Student: The target is the NusG antitermination factor from Turneriella parva: MATLAWYAVYTRPRSEKKLAEGLQKLGIEHYLPLLRTRKKWSDRYKWVEEPVFASYLFVHIEFEHDALRVLKLPQAVYFVSTEGAPTVIEAGALELLRLAVDNYAESLVIRDTSALAAGETVRIKDGPFAGKEAVIERIQGKTLVVVAFPALNKSVQVEVAVGQICKS

The starting design is a 70-residue minibinder: QSAFEEMFRRWLKQVKTARYAKMLIPTLEKVLYDPDSELRKEFSPEELAAARRYYEILKRKAERLEREEQ

Structure prediction before any mutation:
Amino acid sequence: MATLAWYAVYTRPRSEKKLAEGLQKLGIEHYLPLLRTRKKWSDRYKWVEEPVFASYLFVHIEFEHDALRVLKLPQAVYFVSTEGAPTVIEAGALELLRLAVDNYAESLVIRDTSALAAGETVRIKDGPFAGKEAVIERIQGKTLVVVAFPALNKSVQVEVAVGQICKS
Amino acid sequence: QSAFEEMFRRWLKQVKTARYAKMLIPTLEKVLYDPDSELRKEFSPEELAAARRYYEILKRKAERLEREEQ
Repeated sequence: MATLAWYAVYTRPRSEKKLAEGLQKLGIEHYLPLLRTRKKWSDRYKWVEEPVFASYLFVHIEFEHDALRVLKLPQAVYFVSTEGAPTVIEAGALELLRLAVDNYAESLVIRDTSALAAGETVRIKDGPFAGKEAVIERIQGKTLVVVAFPALNKSVQVEVAVGQICKS
Repeated sequence: QSAFEEMFRRWLKQVKTARYAKMLIPTLEKVLYDPDSELRKEFSPEELAAARRYYEILKRKAERLEREEQ
């Protein structure tokens, strides 16, 4: 039988928040990762929240039941697909993304890449990622948690303290 | 209406494998023909008419793709 799974939806430009509002009205669970940035407007700075992945939003749906409900929303363009079918996004990857956004926004870097994360998979012992398995890359003295979304040609990395990883 | 039909045209262009077509067929059948489904109420008569036309197109496309992949 059909089951709930996470999918990525490509949205019309700058319509991610409006799509999220439409999904909310339909009662569809969704995730739009946002980062706060400061932008100058007139004579002052204003905090704005902008999507981590421009034109992408994640939905947790039973595809057979909900796909047309999602695509009927004016801001939805298509379901992200690989090998000719909509890609199921791993829930663990989204959980790591949420933790990265919520706890490491200042060091968060988004890369355009289709590559899988190449580093070592470890179980994190301490800090916001405690209890999670994540891919770690060590680059130029920094320890990075890397979360790959190959279907979107994106990856996210955040810098973590070495003690949070090596603590055992 | 025309936005809804444009959505279907766009969606069908994304359907390049028999596998994807076979995922969409049940989606449309549930909206159009499931007597126990509340989904139909979310669509106008014009939207349902469009969905029916594109369902027939999708079924023919699915058969063609399946033959080509054999």

How does it sit?

Tutor: All structures and outcomes here are computed, not measured. The binder's first helix lays Phe4, Met7, Phe8 and Trp11 around target Leu68. Its second helix covers target Phe63, Glu64 and the loop from Gly84 to Pro86. Binder Glu42 and Glu47 form salt bridges with target Arg69 and Lys72, respectively.

Student: Each step builds on the current lead, initially this design. Could tyrosine in place of Leu28, with glutamine in place of Glu42, weaken the interaction?

Tutor: Yes, weaker binding is predicted. In helix 3, glutamine hydrogen-bonds to target Arg69 but lacks the charge for a salt bridge. Tyr28 finds no stable contact. Either substitution could be responsible.

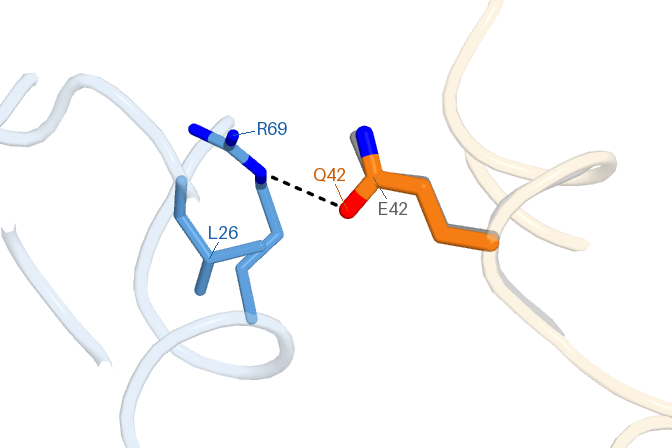
Glutamine (orange) in place of Glu42 (gray), with target Leu26 and Arg69 (blue). In every panel, a dashed line is a polar contact in that particular model; the text goes by what most predictions agree on, which may be fewer bonds.

Student: Would alanine in place of Phe4, with arginine in place of Leu24, be a gain or a loss?

Tutor: A predicted loss. Alanine gives up the ring's contacts with target Leu68 and Lys72, while arginine only grazes target Phe63, where leucine rested. Both plausibly thin the hydrophobic interface.

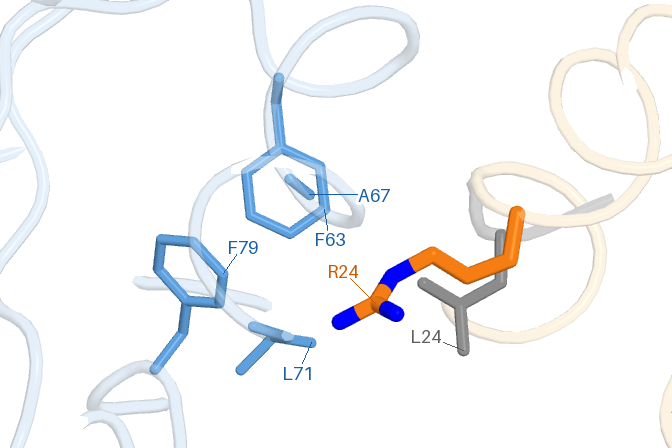
Arginine in place of Leu24, with target Phe63, Ala67 and Leu71.

Student: Evaluate aspartate in place of Glu42, with tyrosine in place of Phe43: better, worse or equivalent?

Tutor: Equivalent, as modelled, so neither is kept. Tyrosine preserves the packing against target Leu68 and Lys72. The shorter aspartate loses target Arg69, suggesting that this salt bridge is not always needed.

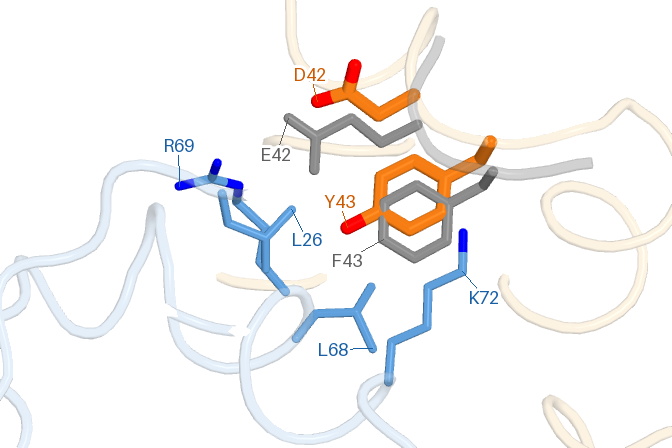
Aspartate and tyrosine in place of Glu42 and Phe43, with target Leu68, Arg69 and Lys72.

Student: With arginine in place of Gln14, does the binder attach better?

Tutor: No, it is expected to attach about as before. Either side chain lies against target Tyr78, although binder Arg10 loses its backbone hydrogen bonds to the target.

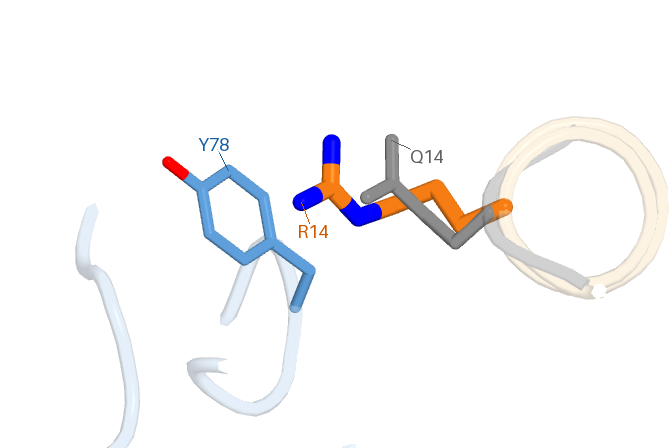
Arginine in place of Gln14, with target Tyr78.

Student: Could lysine in place of Leu39 weaken the interaction?

Tutor: Unlikely; predicted binding stays similar. Lysine still reaches target His65 and Arg69 from helix 3. Repulsion from that arginine may be offset by a new salt bridge between binder Lys30 and target Glu64.

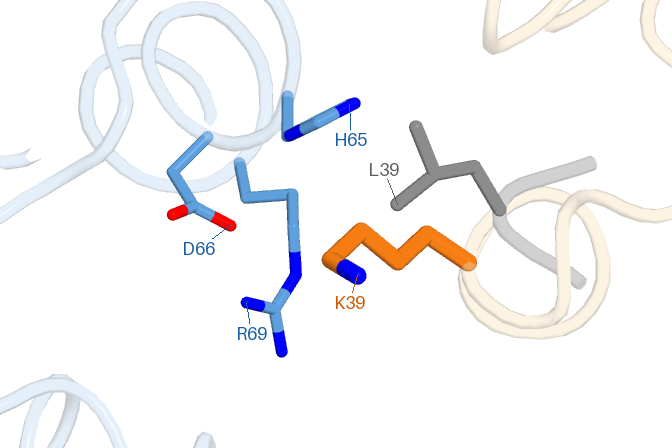
Lysine in place of Leu39, with target His65, Asp66 and Arg69.

Student: Would proline in place of Glu47 be a gain or a loss?

Tutor: A computed loss. The salt bridge to target Lys72 disappears, and proline may also disturb helix 4. Farther away, binder Pro26 and Thr27 let go of target Glu64.

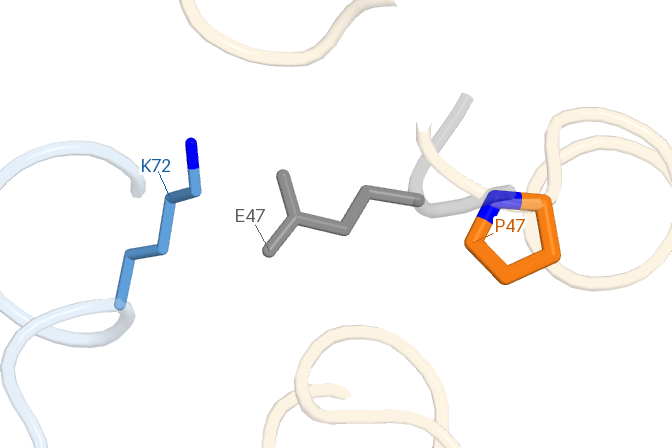
Proline in place of Glu47, with target Lys72.

Student: Is the binder better, worse or equivalent with tyrosine in place of Arg10 and histidine in place of Arg19?

Tutor: Worse, by prediction. Tyrosine rests on target Val77 and Tyr78 without arginine's hydrogen bonds to the backbone, and histidine loses touch with target Ala85. Their effects cannot be separated.

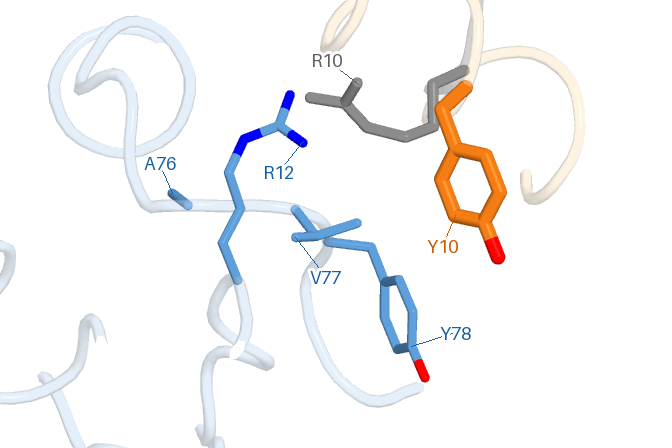
Tyrosine in place of Arg10, with target Ala76, Val77 and Tyr78.

Student: Does it attach better with threonine in place of Lys16?

Tutor: Yes, it is predicted to attach better, and this becomes the current lead. In the loop after helix 1, lysine has no lasting target contact, and threonine merely brushes target Gly84. Binder Leu24 even loses target Phe63, so the contacts do not explain the gain.

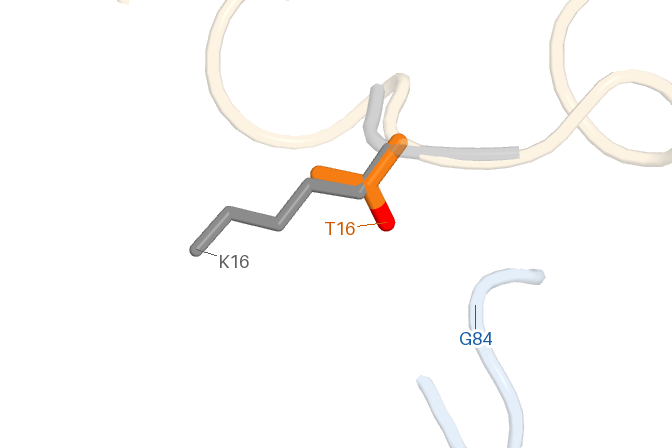
Threonine in place of Lys16, with target Gly84.

Student: Could arginine in place of Gln14, with alanine in place of Val15, weaken the interaction?

Tutor: Yes, modelled binding weakens. Arginine keeps target Tyr78, and neither residue at 15 holds the target, yet binder Met7 and Trp11 slip off target Leu68. Perhaps valine helps position helix 1 from the adjoining loop.

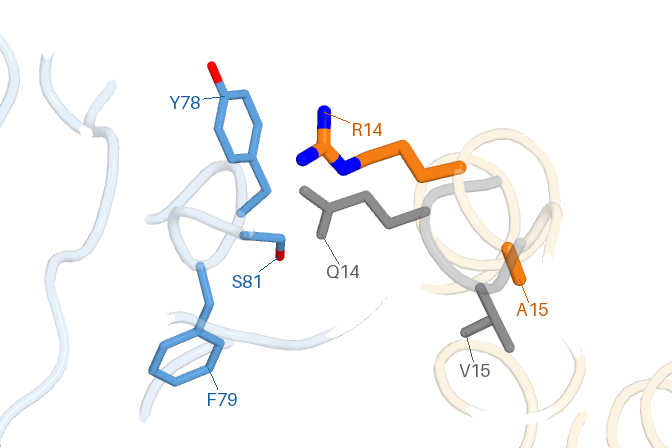
Arginine and alanine in place of Gln14 and Val15, with target Tyr78, Phe79 and Ser81.

Student: Would lysine in place of Pro26, with arginine in place of Lys30, be a gain or a loss?

Tutor: A predicted gain, and both join Thr16 in the current lead. Lys26 rests against target Glu64, as proline did. Arg30 leaves that glutamate, keeps target His65 and forms a salt bridge with target Glu62. Positive charge suits this acidic patch, and removing proline may steady helix 2, but neither substitution can take sole credit.

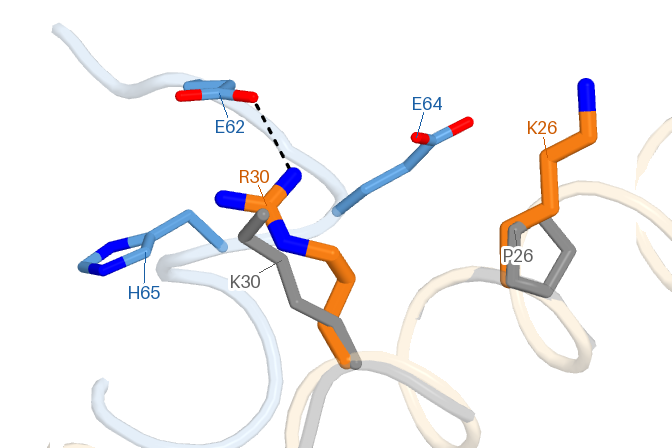
Lysine and arginine in place of Pro26 and Lys30, with target Glu62, Glu64 and His65.

Student: Evaluate phenylalanine in place of Trp11: better, worse or equivalent?

Tutor: A worse binder, as computed. Tryptophan spans target Phe63, Ala67, Leu68, Leu71 and Phe79, whereas phenylalanine reaches only Leu71 and Tyr78. The smaller ring seems unable to cover this broad hydrophobic patch.

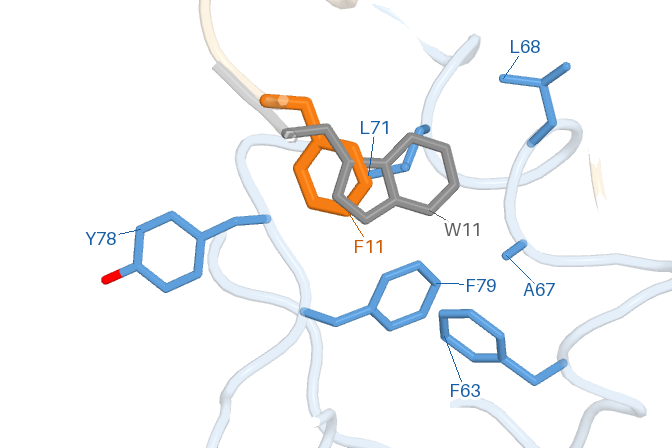
Phenylalanine in place of Trp11, with target Phe63, Leu68, Leu71 and Tyr78.

Student: Does the binder attach better with aspartate in place of Tyr20 and isoleucine in place of Met23?

Tutor: No, it is predicted to attach far less well. Both helix 2 positions lose target Pro86, and position 20 also loses target Phe63. A short, charged side chain probably suits this nonpolar surface poorly, though the branched isoleucine may share the blame.

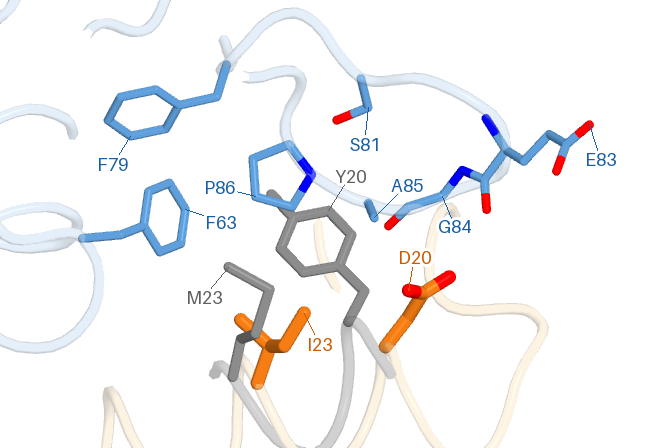
Aspartate and isoleucine in place of Tyr20 and Met23, with target Phe63, Gly84, Ala85 and Pro86.

Student: Could arginine in place of Gln14, with serine in place of Thr17, weaken the interaction?

Tutor: Unlikely; it is expected to stay similar. Serine, which shares threonine's hydroxyl, preserves the loop's hydrogen bond to the backbone of target Gly84. Arginine stays against target Tyr78.

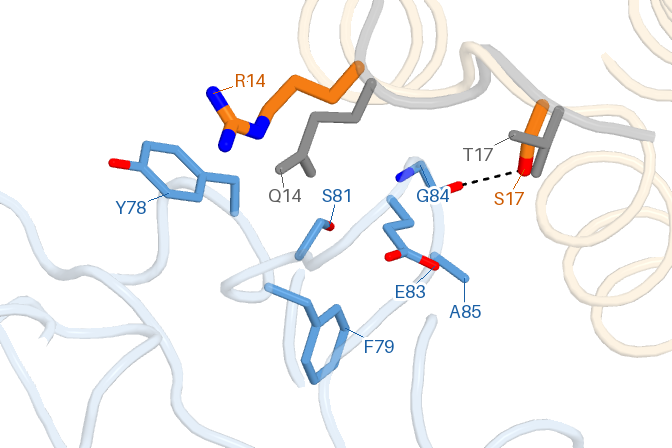
Arginine and serine in place of Gln14 and Thr17, with target Tyr78 and Gly84.

Student: Would arginine in place of Gln14, alone on the current lead, be a gain or a loss?

Tutor: Neither, by prediction. Glutamine here hydrogen-bonds to the backbone of target Phe79. Arginine loses that bond but retains target Tyr78, so the bond appears dispensable.

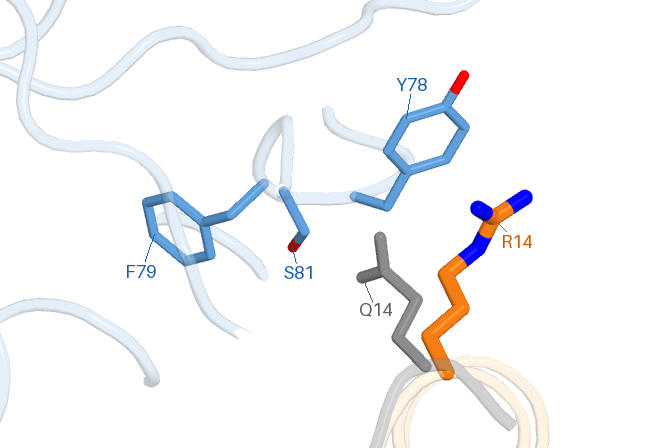
Arginine in place of Gln14, with target Tyr78, Phe79 and Ser81.

Student: Is valine in place of Arg10 better, worse or equivalent?

Tutor: Equivalent, as modelled. Valine scarcely reaches target Val77 and loses the hydrogen bond to its backbone. Removing a positive charge beside target Arg12 may compensate.

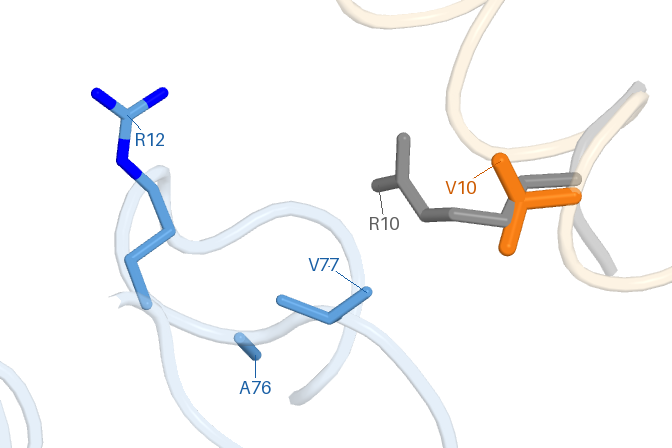
Valine in place of Arg10, with target Arg12, Ala76 and Val77.

Student: Does the binder attach better with phenylalanine in place of Trp11 and arginine in place of Gln14?

Tutor: No, predicted attachment is poorer. Phenylalanine again meets only target Leu71 and Tyr78, while arginine keeps the latter. Given how each fares alone, the smaller ring is the likely cause.

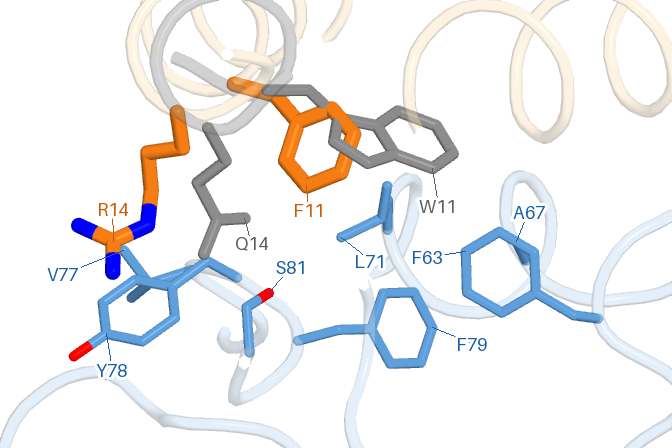
Phenylalanine and arginine in place of Trp11 and Gln14, with target Leu71, Tyr78 and Phe79.

Student: Could arginine in place of Met7, with glycine in place of Glu47, weaken the interaction?

Tutor: Yes, the computed weakening is large. Arginine trades methionine's packing against target Leu68 and Leu71 for hydrogen bonds to the target backbone. Glycine drops the salt bridge to target Lys72 and may loosen helix 4. The new bonds apparently cannot repay these losses.

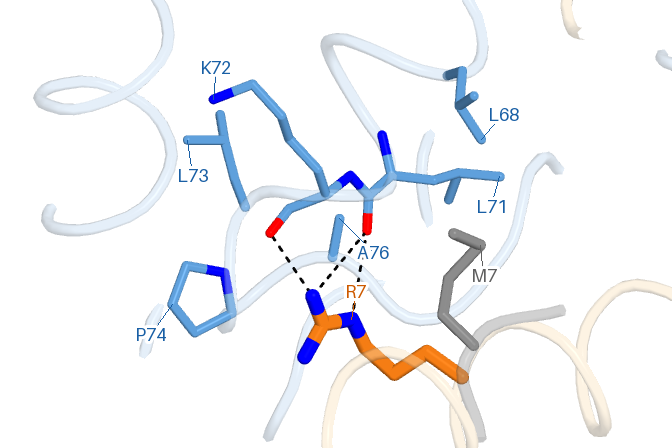
Arginine in place of Met7, with target Leu68, Leu71 and Lys72.

Student: Would phenylalanine in place of Trp11, with alanine in place of Glu42, be a gain or a loss?

Tutor: A large predicted loss. Phenylalanine holds only target Leu71, and alanine loses both the packing and the salt bridge with target Arg69. This step costs more than phenylalanine alone, suggesting that Glu42 matters here.

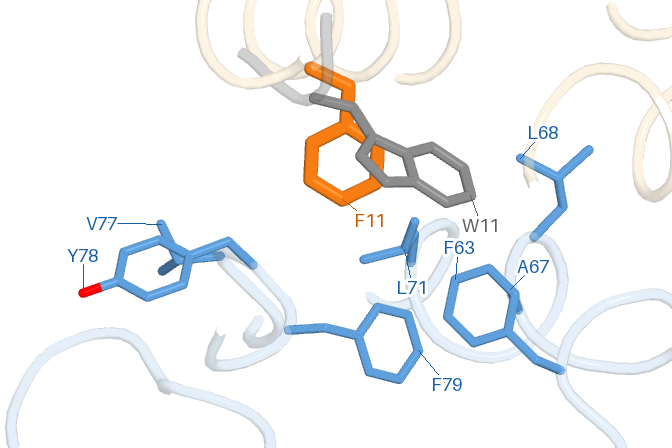
Phenylalanine in place of Trp11, with target Phe63, Leu68 and Leu71.

Student: Evaluate phenylalanine in place of Trp11, with arginine in place of Lys22: better, worse or equivalent?

Tutor: Worse, by prediction. Neither residue at 22 engages the target steadily, and the ring's reach again shrinks to target Leu71 and Tyr78, which probably explains the decline.

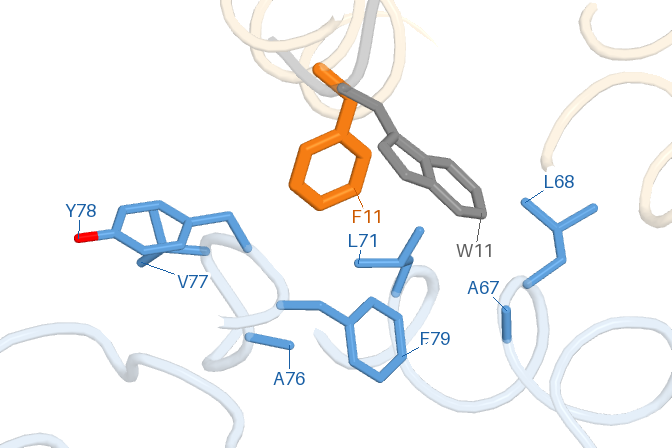
Phenylalanine in place of Trp11, with target Leu68, Leu71 and Tyr78.

Student: Which design is best overall?

Tutor: The one with threonine in place of Lys16, lysine in place of Pro26 and arginine in place of Lys30. It is predicted to bind far better than the start, with a confidently modelled interface. Its sequence is: QSAFEEMFRRWLKQVTTARYAKMLIKTLERVLYDPDSELRKEFSPEELAAARRYYEILKRKAERLEREEQ

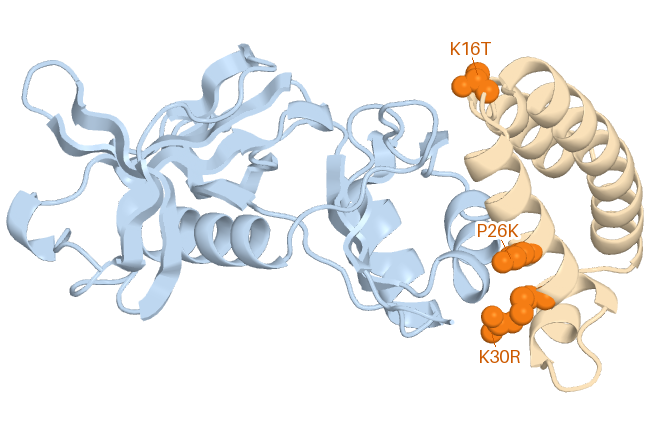
The final complex, with the target pale blue, the binder pale orange and the substituted side chains as orange spheres.

Student: What does this target want from a binder?

Tutor: The predictions favor a broad hydrophobic face against target Phe63, Leu68, Leu71 and Pro86. Tryptophan at binder position 11 has the clearest support. Paired substitutions also point to bulky, largely nonpolar side chains at 4, 7, 20 and 23.

Around that face, they favor complementary charges: basic residues at binder 26 and 30 near target Glu62 and Glu64, and acidic ones at binder 42 and 47 near target Arg69 and Lys72. Threonine is preferred over lysine at binder 16, for unclear reasons, while 10, 14, 17, 39 and 43 tolerate some change. They argue against shrinking the aromatic anchors, putting charge into the hydrophobic face, or removing the acids at its edge.